# Substitutions in a minibinder against a YfiR family protein

The binder covers a surface near the C-terminus of its target, a YfiR family protein from Pseudomonadota. This surface comprises a short strand, two short helical segments and the loop between them, and it mixes hydrophobic side chains with charged and polar ones. Every structure and binding outcome here comes from prediction, and none is measured.

Target sequence: MRQVVLGIISFTRWPTTPVHLHLCVTGRPDYAAGLTDTLQAGSTVLDVQRVRFDDLALGIACDVVYLGTLANGERTRVRAALAGHPVLTIAEHDPSCTAGSMFCLTVESERVTFEINLDAVARSGVRVHPNVLNLARPPVTP

Starting binder sequence: SKREIFLSKFSSYVAEAKAKGSKSFLRTAKDLFEQFEEDPNVDENINGYIAWLELAYKKFLKQ

Structure prediction before any mutation:
């Protein structure tokens, strides 16, 4: 899990190009145990913190939001708080990747794959390099 | 060249998406093209740009 999340982050650029990113974990995550305290994606330091889904500062306090399980109303609130802010979004438990997050993880046995919501990427305010597809297995492209 | 392949596919897919009114594809294509224009290493990364464009087009066809 951690390696896939760090990989996605490493292919992403923010408008301010910060050396220090804030990774916020929200909702009820099942696979986020490796996302703790301080991490490093290349030369970029990530501070990890747990944040409530209804925190009004999500869009300004977080550079990456990892979404655990959320009810539909909770997801809508998160989307609203992030709108207009350059935030990378990564979700669990959205296999069709249609709930608005940019990347949606599937965890099977010992493997983590992802689906991409290309429209969410284009609306996000961050830039994702196309070579992120090198992290994806071919079966996730259809 | 692979740049020419990318540009030819890009023009063709954008024209089709404009004809069908797909704002989602056009938004994705615009973002991709801006990155393509700004990338100093585009020749090294060209397979990624083609793959992203093809993925976007495949999703557009499913609509």
């Amino acid at each position: 899990m951690r390696q896939v999340v760090l990989g996605i982050i490493s292919f992403t650029r923010w408008p301010t190009t910060p050396v220090h990113l804030h990774l916020c974990v929200t909702g009820r995550p099942d696979y986020a145990a490796g996302l703790t305290d301080t991490l490093q994606a290349g030369s970029t330091v990530l501070d990890v913190q747990r944040v409530r889904f209804d925190d009004l500062a999500l869009g300004i306090a977080c550079d990456v939001v990892y979404l655990g399980t959320l009810a539909n109303g909770e997801r809508t609130r998160v989307r609203a708080a992030l709108a207009g802010h350059p935030v990378l979004t990564i979700a669990e438990h959205d296999p069709s990747c249609t709930a608005g997050s940019m990347f949606c993880l599937t965890v099977e046995s010992e493997r983590v794959t992802f689906e991409i919501n290309l429209d969410a990427v284009a609306r996000s305010g961050v830039r994702v390099h196309p070579n992120v597809l090198n992290l994806a297995r071919p079966p996730v492209t259809p | 060249s692979k740049r020419e392949i990318f540009l030819s596919k890009f023009s063709s897919y954008v024209a089709e998406a404009k004809a069908k009114g797909s704002k989602s594809f056009l938004r994705t294509a615009k973002d991709l093209f801006e990155q393509f224009e700004e990338d100093p290493n585009v020749d090294e990364n060209i397979n990624g740009y083609i793959a992203w464009l093809e993925l976007a087009y495949k999703k557009f066809l499913k609509q």

The 63-residue starting binder meets the target through its second and third helices. On helix 2, Arg27 forms a salt bridge with target Asp119, while Asp31, Glu34 and Glu38 pair with target Arg127, and Gln35 hydrogen-bonds to the backbone of target Val128. On helix 3, Asn45 hydrogen-bonds to target His129 and Asn131, and Tyr49 rests on target Pro130. Binder Trp52 lies among target Ile116, Leu118, Val121, Val128, Pro130, Val132 and Leu133, and binder Leu55 and Lys59 also touch target Leu118.

Each candidate is made from the current lead, the best design up to that point, and is compared with it.

## Charged contacts and the interface rim

The R27S/E34K variant of the binder is predicted to lose much of its affinity. In the current lead, these helix 2 residues form salt bridges with target Asp119 and Arg127, respectively. Serine removes a complementary charge, and lysine brings a positive charge toward a target arginine. Either could be costly, but the candidate cannot be placed reliably on the target, so its contacts are unknown.

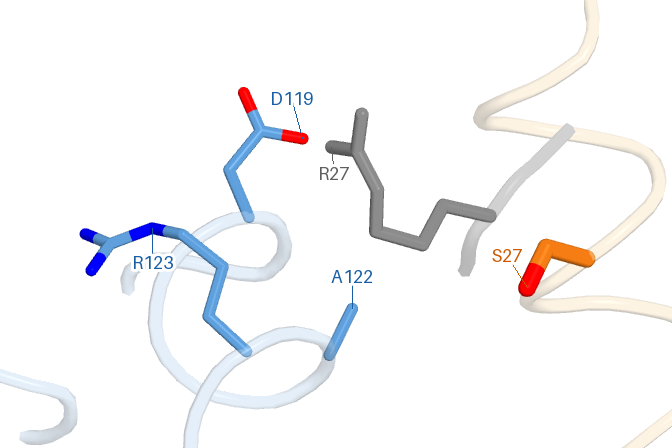
Binder substitution R27S is shown with the old side chain in gray, the new one in orange, and target Asp119, Ala122 and Arg123 in blue. Only one of the repeated predictions is pictured each time, with dashes for its possible hydrogen bonds; the discussion ignores those that don't recur across predictions.

Bearing D39N and K58A, the binder is expected to bind less strongly. Binder position 39, in a loop, only grazes target His129 as either aspartate or asparagine, and position 58 on helix 3 makes no lasting contact before or after. Elsewhere, binder Asn45 loses its hydrogen bond to target Asn131, while binder Asp31 gains contact with target Ala122. The substituted residues' own contacts do not explain the decline.

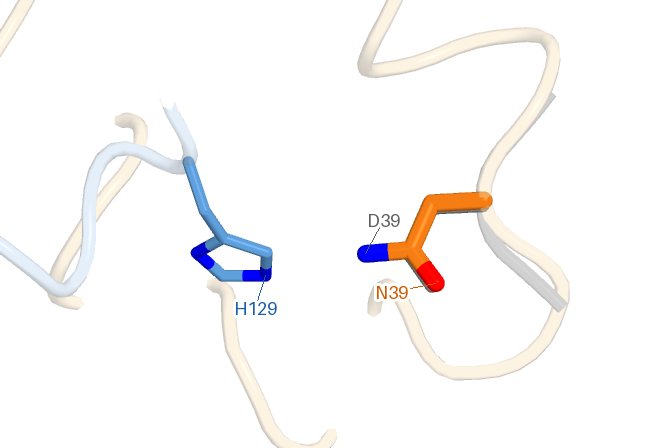
Binder substitution D39N is shown with target His129.

Under S24T and D31H, both on helix 2, the computed affinity hardly moves. Binder Thr24 settles against target Asp119, which the serine only brushed. Binder His31 exchanges the aspartate's salt bridge to target Arg127 for packing against target Ala122. Binder Glu34 also loses its bridge to that arginine, and binder Trp52 leaves target Val132. The gains and losses may roughly cancel, and the starting design remains the current lead.

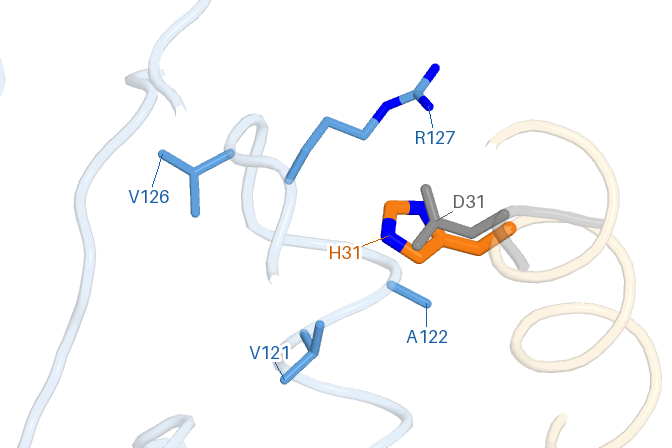
Binder substitution D31H is shown with target Val121, Ala122, Val126 and Arg127.

For the binder in complex with the target, K59M with K62V is modelled as an affinity-reducing change. Both lie near the end of helix 3. Binder Lys59 rests against target Leu118, whereas methionine finds no stable partner, and position 62 has none in either form. Binder Trp52 also loses touch with target Ile116, suggesting that this end of the interface loosens.

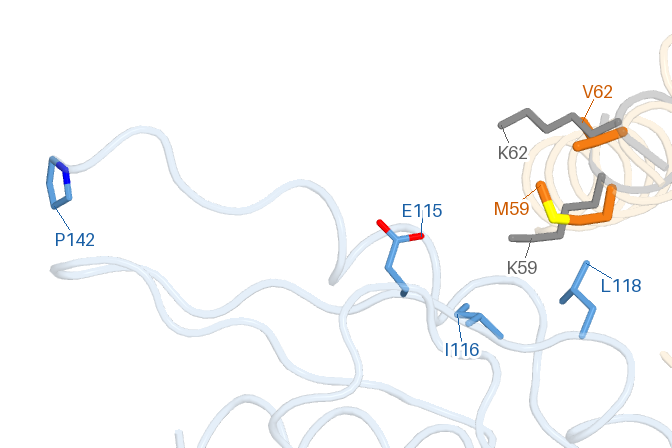
Binder substitutions K59M and K62V are shown with target Glu115, Ile116, Leu118 and Pro142.

## Helix 2 and the target helix and loop opposite

Our model estimates that S24I with L32R greatly diminishes binding. In the current lead, binder Ser24 and Leu32 make only glancing contact with target Asp119 and Pro130, respectively. The candidate yields no dependable bound structure. A long, charged arginine may be hard to accommodate where leucine sat, although the isoleucine could also contribute.

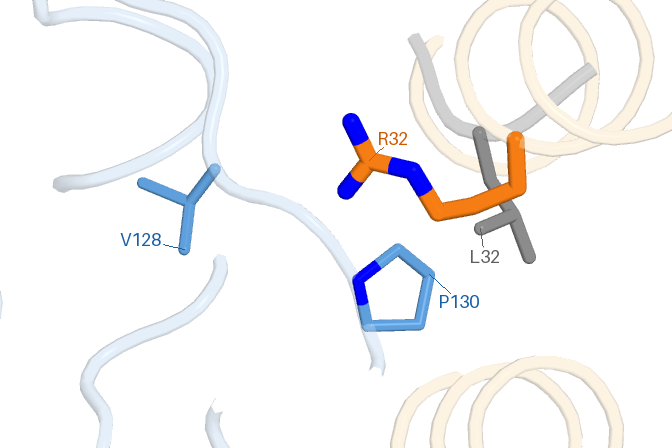
Binder substitution L32R is shown with target Val128 and Pro130.

The T28V/D31Y variant gains predicted affinity. Binder Val28, which has a methyl group in place of threonine's hydroxyl, turns marginal contact with target Leu118 and Asp119 into packing. Binder Tyr31 gives up the salt bridge to target Arg127, but lies against target Val121 and Ala122 and hydrogen-bonds to the backbone of target Val126 and Val128. These additions appear to outweigh the further loss of the bridge from binder Glu34 to target Arg127 and of the contact between binder Trp52 and target Val132. Both substitutions are carried forward.

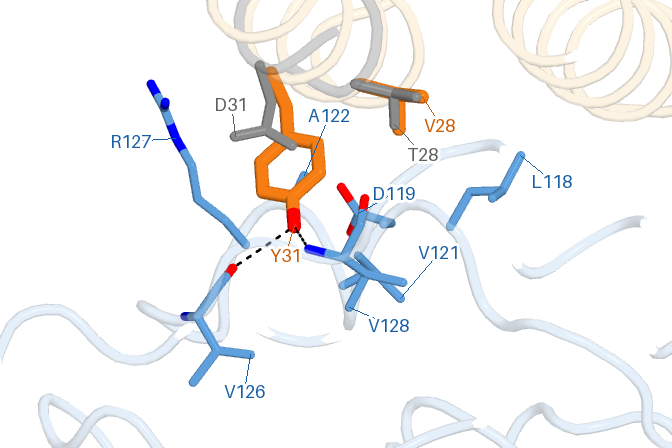
Binder substitutions D31Y and T28V are shown with target Leu118, Asp119, Val121, Ala122, Val126, Arg127 and Val128.

Bearing Y31K and A51G, the binder is predicted to bind with about the same strength. Binder Lys31 keeps contact with target Ala122 but lacks tyrosine's backbone hydrogen bonds and its contact with target Val121. Binder position 51 on helix 3 skims target Leu133 in both forms, and binder Trp52 regains target Val132. Tyrosine thus seems replaceable in this setting, which cautions against crediting it alone for the preceding gain. The current lead is retained.

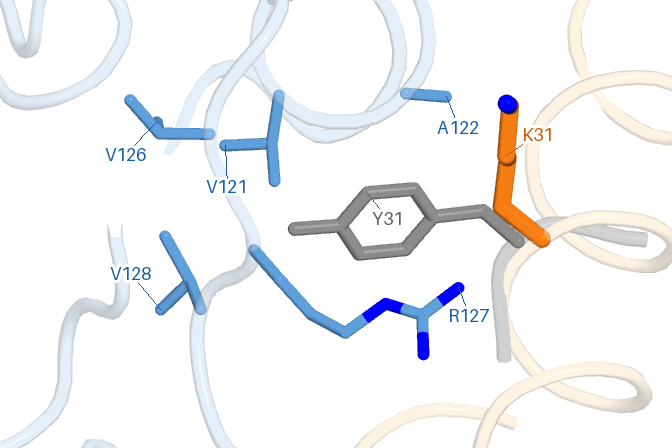
Binder substitution Y31K is shown with target Val121, Ala122, Val126, Arg127 and Val128.

## Helix 3, the target strand and the proline region

Under G48S and K59R, the modelled affinity moves upward. Binder Gly48 has no side chain and scarcely reaches the target, whereas Ser48 fits against target Pro130 and Asn131 and hydrogen-bonds to the latter. Binder Arg59 trades lysine's contact with target Leu118 for a salt bridge to target Glu115 and a hydrogen bond to the backbone of target Ile116. Its guanidinium group is well suited to serving several acceptors at once. Binder Ser24 and Asp39 also gain hydrogen bonds to target Asp119 and His129, respectively. Helix 3 appears better secured on both sides of binder Trp52, and both substitutions enter the current lead, their separate shares unresolved.

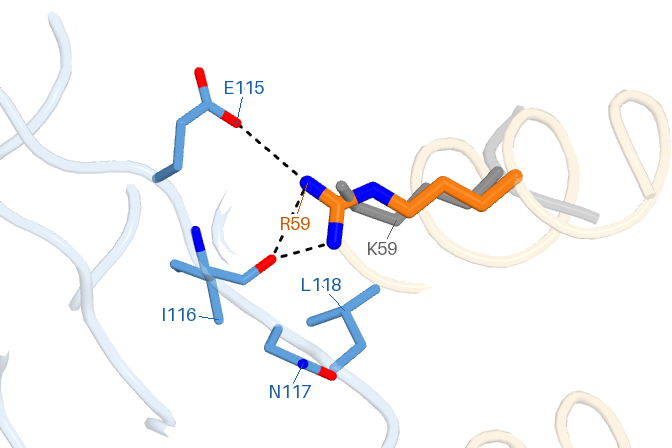
Binder substitution K59R is shown with target Glu115, Ile116, Asn117 and Leu118.

In the predicted complex, Q35D with Y49W is a strongly affinity-reducing change. Binder Asp35 gains a salt bridge to target Arg127 but lacks glutamine's hydrogen bond to the backbone of target Val128. Binder Trp49 rests on target Pro130, as tyrosine did. Although binder Trp52 and Leu55 gain packing, binder Asp39 loses its bond to target His129, and binder Arg27 and Asn45 no longer lie against target Ala122 and Asn131, respectively. The larger ring or the added charge may shift how the binder sits.

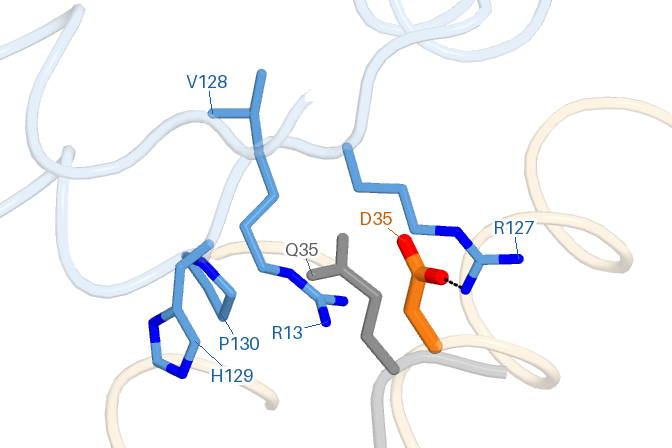
Binder substitution Q35D is shown with target Arg13, Arg127, Val128, His129 and Pro130.

Our model estimates that L32A with Q35L leaves binding essentially unchanged. Binder Ala32 gives up a faint contact with target Pro130. Binder Leu35 reaches that proline and stays against target Arg127, but cannot hydrogen-bond to the backbone of target Val128. Binder Tyr31 and Tyr49 gain contact with target Arg127 and His129, respectively, so added packing may compensate for the missing bond. Neither substitution is adopted.

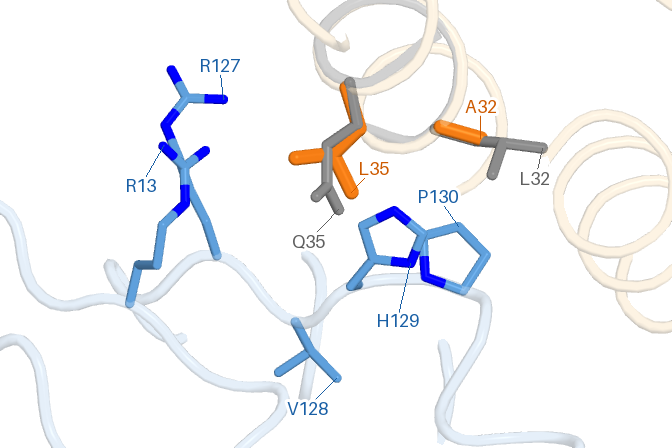
Binder substitutions Q35L and L32A are shown with target Arg13, Arg127, Val128, His129 and Pro130.

## The target surface from Leu118 to Asn131

The R27Y/A56L variant is expected to lose affinity. Binder Tyr27 preserves packing against target Ala122 and Arg123 and removes a like charge near the latter, but forfeits the salt bridge to target Asp119. Binder Leu56 on helix 3 reaches target Leu118 more fully than alanine does. Meanwhile, binder Val28 moves from target Leu118 and Asp119 to Ala122, and binder Ser24 loses its hydrogen bond. The lost charge pair and crowding around the target leucine are both plausible causes.

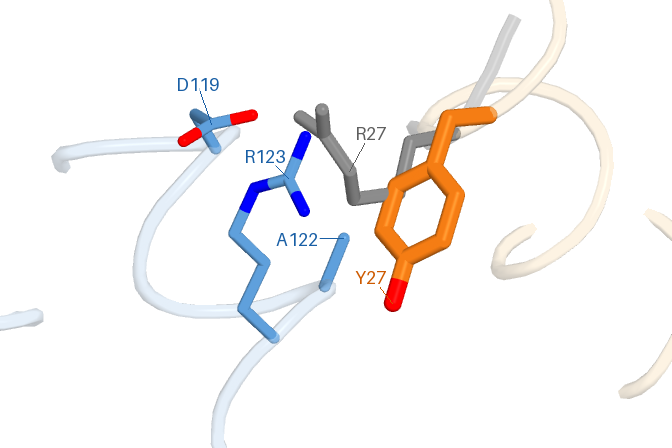
Binder substitution R27Y is shown with target Asp119, Ala122 and Arg123.

Bearing Y31M and D39E, the binder is computed to bind less strongly. Binder Met31 still covers target Val121 and Ala122, without tyrosine's backbone hydrogen bonds. Binder Glu39 keeps the bond to target His129, while binder Asn45 loses packing against target Asn131. The missing backbone bonds may matter, but the earlier Lys31 candidate tolerates their absence, so they are an incomplete explanation.

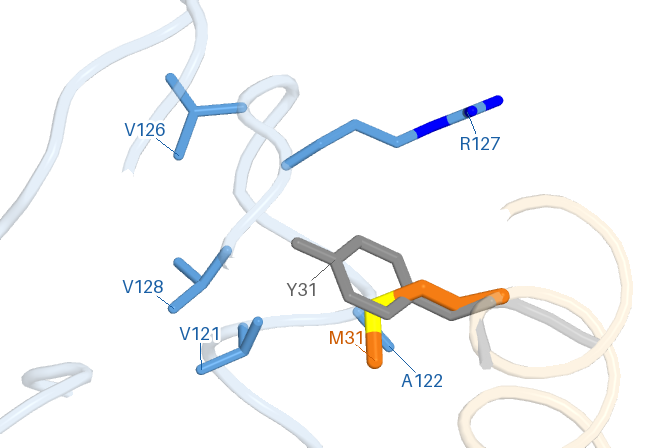
Binder substitution Y31M is shown with target Val121, Ala122, Val126, Arg127 and Val128.

Under D39Q and S48M, the predicted affinity moves downward. Binder Gln39 loses the aspartate's hydrogen bond to target His129 and finds no steady alternative. Binder Met48 still touches target Pro130 and Asn131 but has no hydroxyl to bond with the asparagine. Packing alone seems a poor replacement for hydrogen bonding along this polar edge.

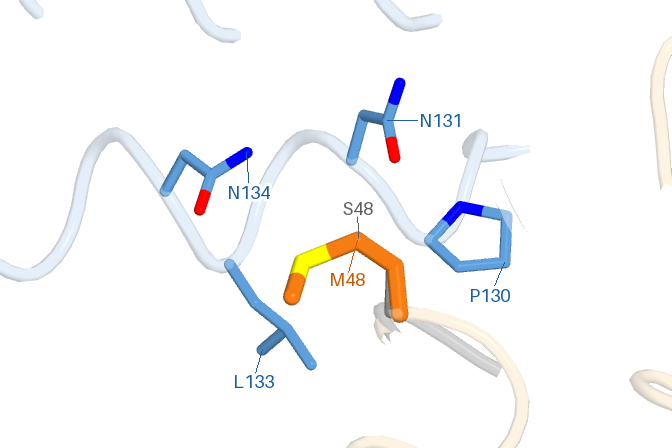
Binder substitution S48M is shown with target Pro130, Asn131, Leu133 and Asn134.

## The hydrophobic patch and its border

In the modelled complex, L32M with W52L is an affinity-reducing change. Binder Leu52 retains target Leu118, Pro130 and Leu133 but falls short of target Val121 and Val128, which tryptophan's broad ring reaches. Binder Met32 loses leucine's light touch on the proline. Helix 2 also sheds contacts, including hydrogen bonds from binder Ser24 to target Asp119 and from binder Tyr31 to the backbone of target Val126. Poorer coverage of the hydrophobic patch is a likely contributor, although W52L is not tested alone.

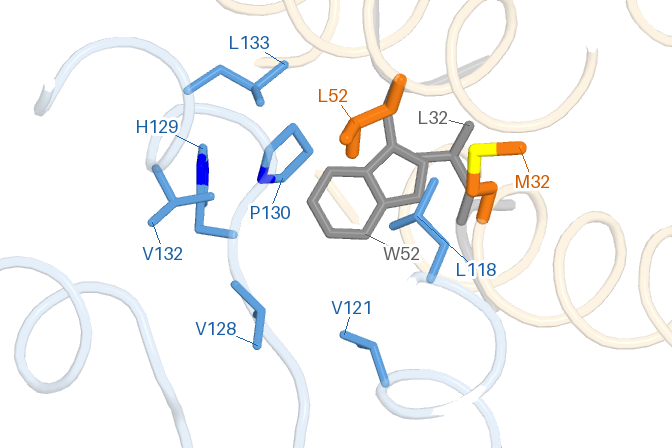
Binder substitutions W52L and L32M are shown with target Leu118, Val121, Val128, Pro130 and Leu133.

Our model estimates that Q35V with Y49F boosts binding. Binder Val35 lacks glutamine's bond to the backbone of target Val128 and only brushes target Arg127, His129 and Pro130. Binder Phe49 lies against both the histidine and the proline, where tyrosine engaged only the proline. Binder Tyr31 gains packing against target Arg127 but loses its bond to target Val126, and binder Ser24 loses its bond to target Asp119. A better nonpolar fit may outweigh these losses, though the contacts do not settle the cause. Both substitutions join the current lead.

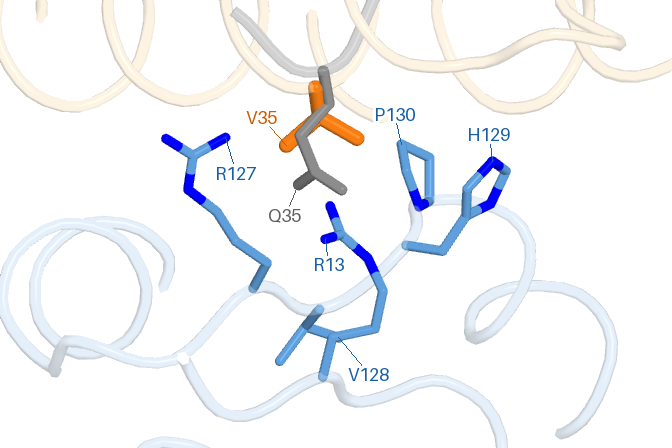
Binder substitution Q35V is shown with target Arg13, Arg127, Val128, His129 and Pro130.

The S48T/F49Y variant roughly keeps its predicted affinity. Binder Thr48 reproduces serine's packing and its hydrogen bond to target Asn131. Binder Tyr49 keeps the ring contacts with target His129 and Pro130, and both it and binder Asn45 gain hydrogen bonds to the histidine, without evident net benefit. The tolerance of tyrosine hints that Q35V matters more than Y49F in the preceding gain, although S48T clouds the comparison. The current lead stands.

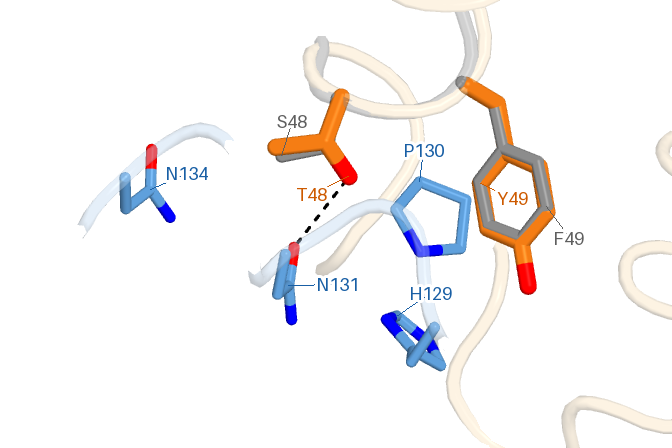
Binder substitutions S48T and F49Y are shown with target His129, Pro130, Asn131 and Asn134.

## The surface around target Val121 and Ala122

Bearing Y31L and F49W, the binder is predicted to bind far less strongly. Binder Leu31 keeps target Val121 and Ala122 but loses the packing against target Arg127 and the backbone bond to target Val128. Binder Trp49 touches the same residues as phenylalanine. Binder Trp52 shifts from target Val121 toward Ile116 and Val132, and binder Val28 leaves target Asp119. Both candidates containing Trp49 fall sharply, suggesting that the ring is too bulky there, though each carries another substitution.

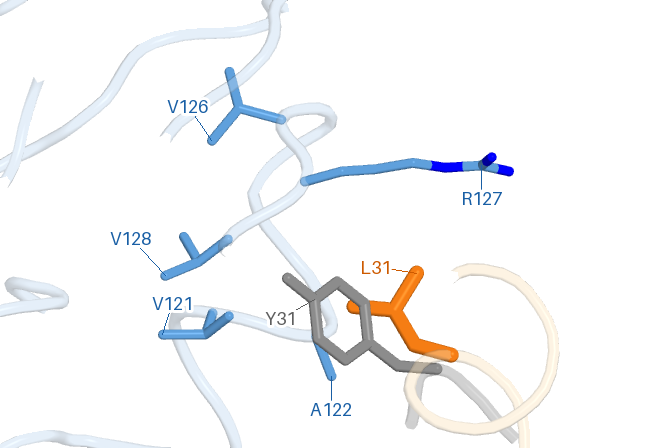
Binder substitution Y31L is shown with target Val121, Ala122, Val126, Arg127 and Val128.

Under R27N and A56L, the computed affinity declines. The short, neutral binder Asn27 loses the salt bridge and only just reaches target Asp119, Ala122 and Arg123. Binder Leu56 again engages target Leu118, as does binder Phe60, while binder Val28 and Leu55 lose contact with it. Because A56L accompanies both this replacement of Arg27 and R27Y, the effects of lost charge and rearranged packing cannot be separated.

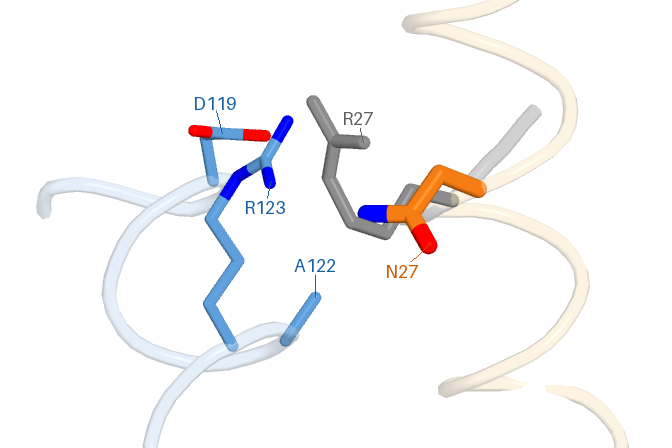
Binder substitution R27N is shown with target Asp119, Ala122 and Arg123.

For the binder in complex with the target, Y31W with L32F is predicted to be a strongly affinity-reducing change. Binder Trp31 spreads over target Val121, Ala122, Arg127 and Val128 but lacks tyrosine's backbone hydrogen bond. Binder Phe32 presses against target Pro130, which leucine only grazed. Binder Val28 loses target Asp119, and binder Trp52 loses target Val121. The adjacent enlarged side chains may make their contacts at the expense of the overall fit.

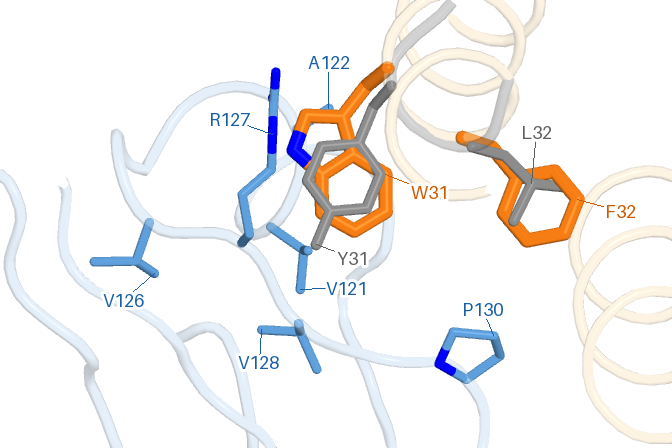
Binder substitutions Y31W and L32F are shown with target Val121, Ala122, Val126, Arg127, Val128 and Pro130.

## The whole interface

The best design overall is the Q35V/Y49F candidate, which differs from the start by T28V, D31Y, Q35V, G48S, Y49F and K59R. Its predicted binding is far better than that of the starting design, and its interface is modelled with confidence.

Final binder sequence: SKREIFLSKFSSYVAEAKAKGSKSFLRVAKYLFEVFEEDPNVDENINSFIAWLELAYKRFLKQ

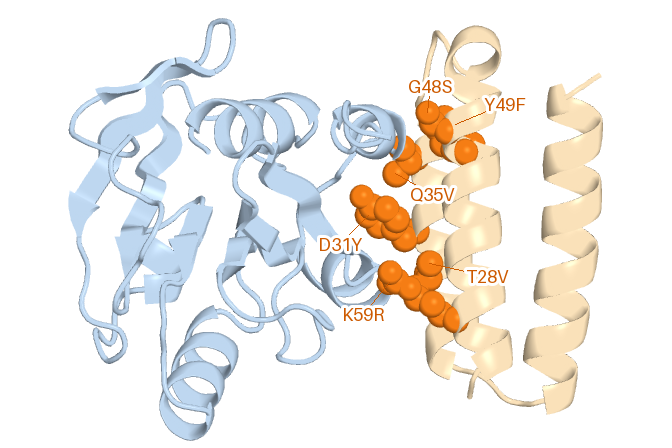
The final complex is shown with the target in pale blue, the binder in pale orange and the side chains that differ from the start as orange spheres.

The predictions favor a binder with a hydrophobic center and well-matched polar edges. At the center, they favor a broad aromatic side chain at binder position 52, where tryptophan spans target Leu118, Val121, Val128, Pro130 and Leu133, with binder Val28 and Leu55 adding aliphatic cover for target Leu118. Tyrosine at binder position 31 combines packing with a hydrogen bond to the target backbone, although lysine is tolerated in one setting. Near target Pro130, the preferred binder residues are a compact valine at 35, serine or threonine at 48 to bond with target Asn131, and phenylalanine or tyrosine at 49.

At the edges, the favored arrangement pairs binder Arg27 with target Asp119, and binder Arg59 with target Glu115 and the Ile116 backbone. Binder Glu34 and Glu38 meet target Arg127, with Glu38 also reaching target Arg13. Binder Asp39 and Asn45 hydrogen-bond to target His129 and Asn131, respectively.

The predictions disfavor candidates that replace binder Arg27 or Asp39, shrink Trp52 to leucine, or place tryptophan at 49, methionine at 48 or 59, or leucine at 56. The same holds for methionine, leucine or tryptophan at 31 and for arginine, methionine or phenylalanine at 32. Since the substitutions come in pairs, these preferences are inferences about individual positions. Across the series, an added contact does not reliably raise predicted affinity, particularly when neighboring residues lose theirs.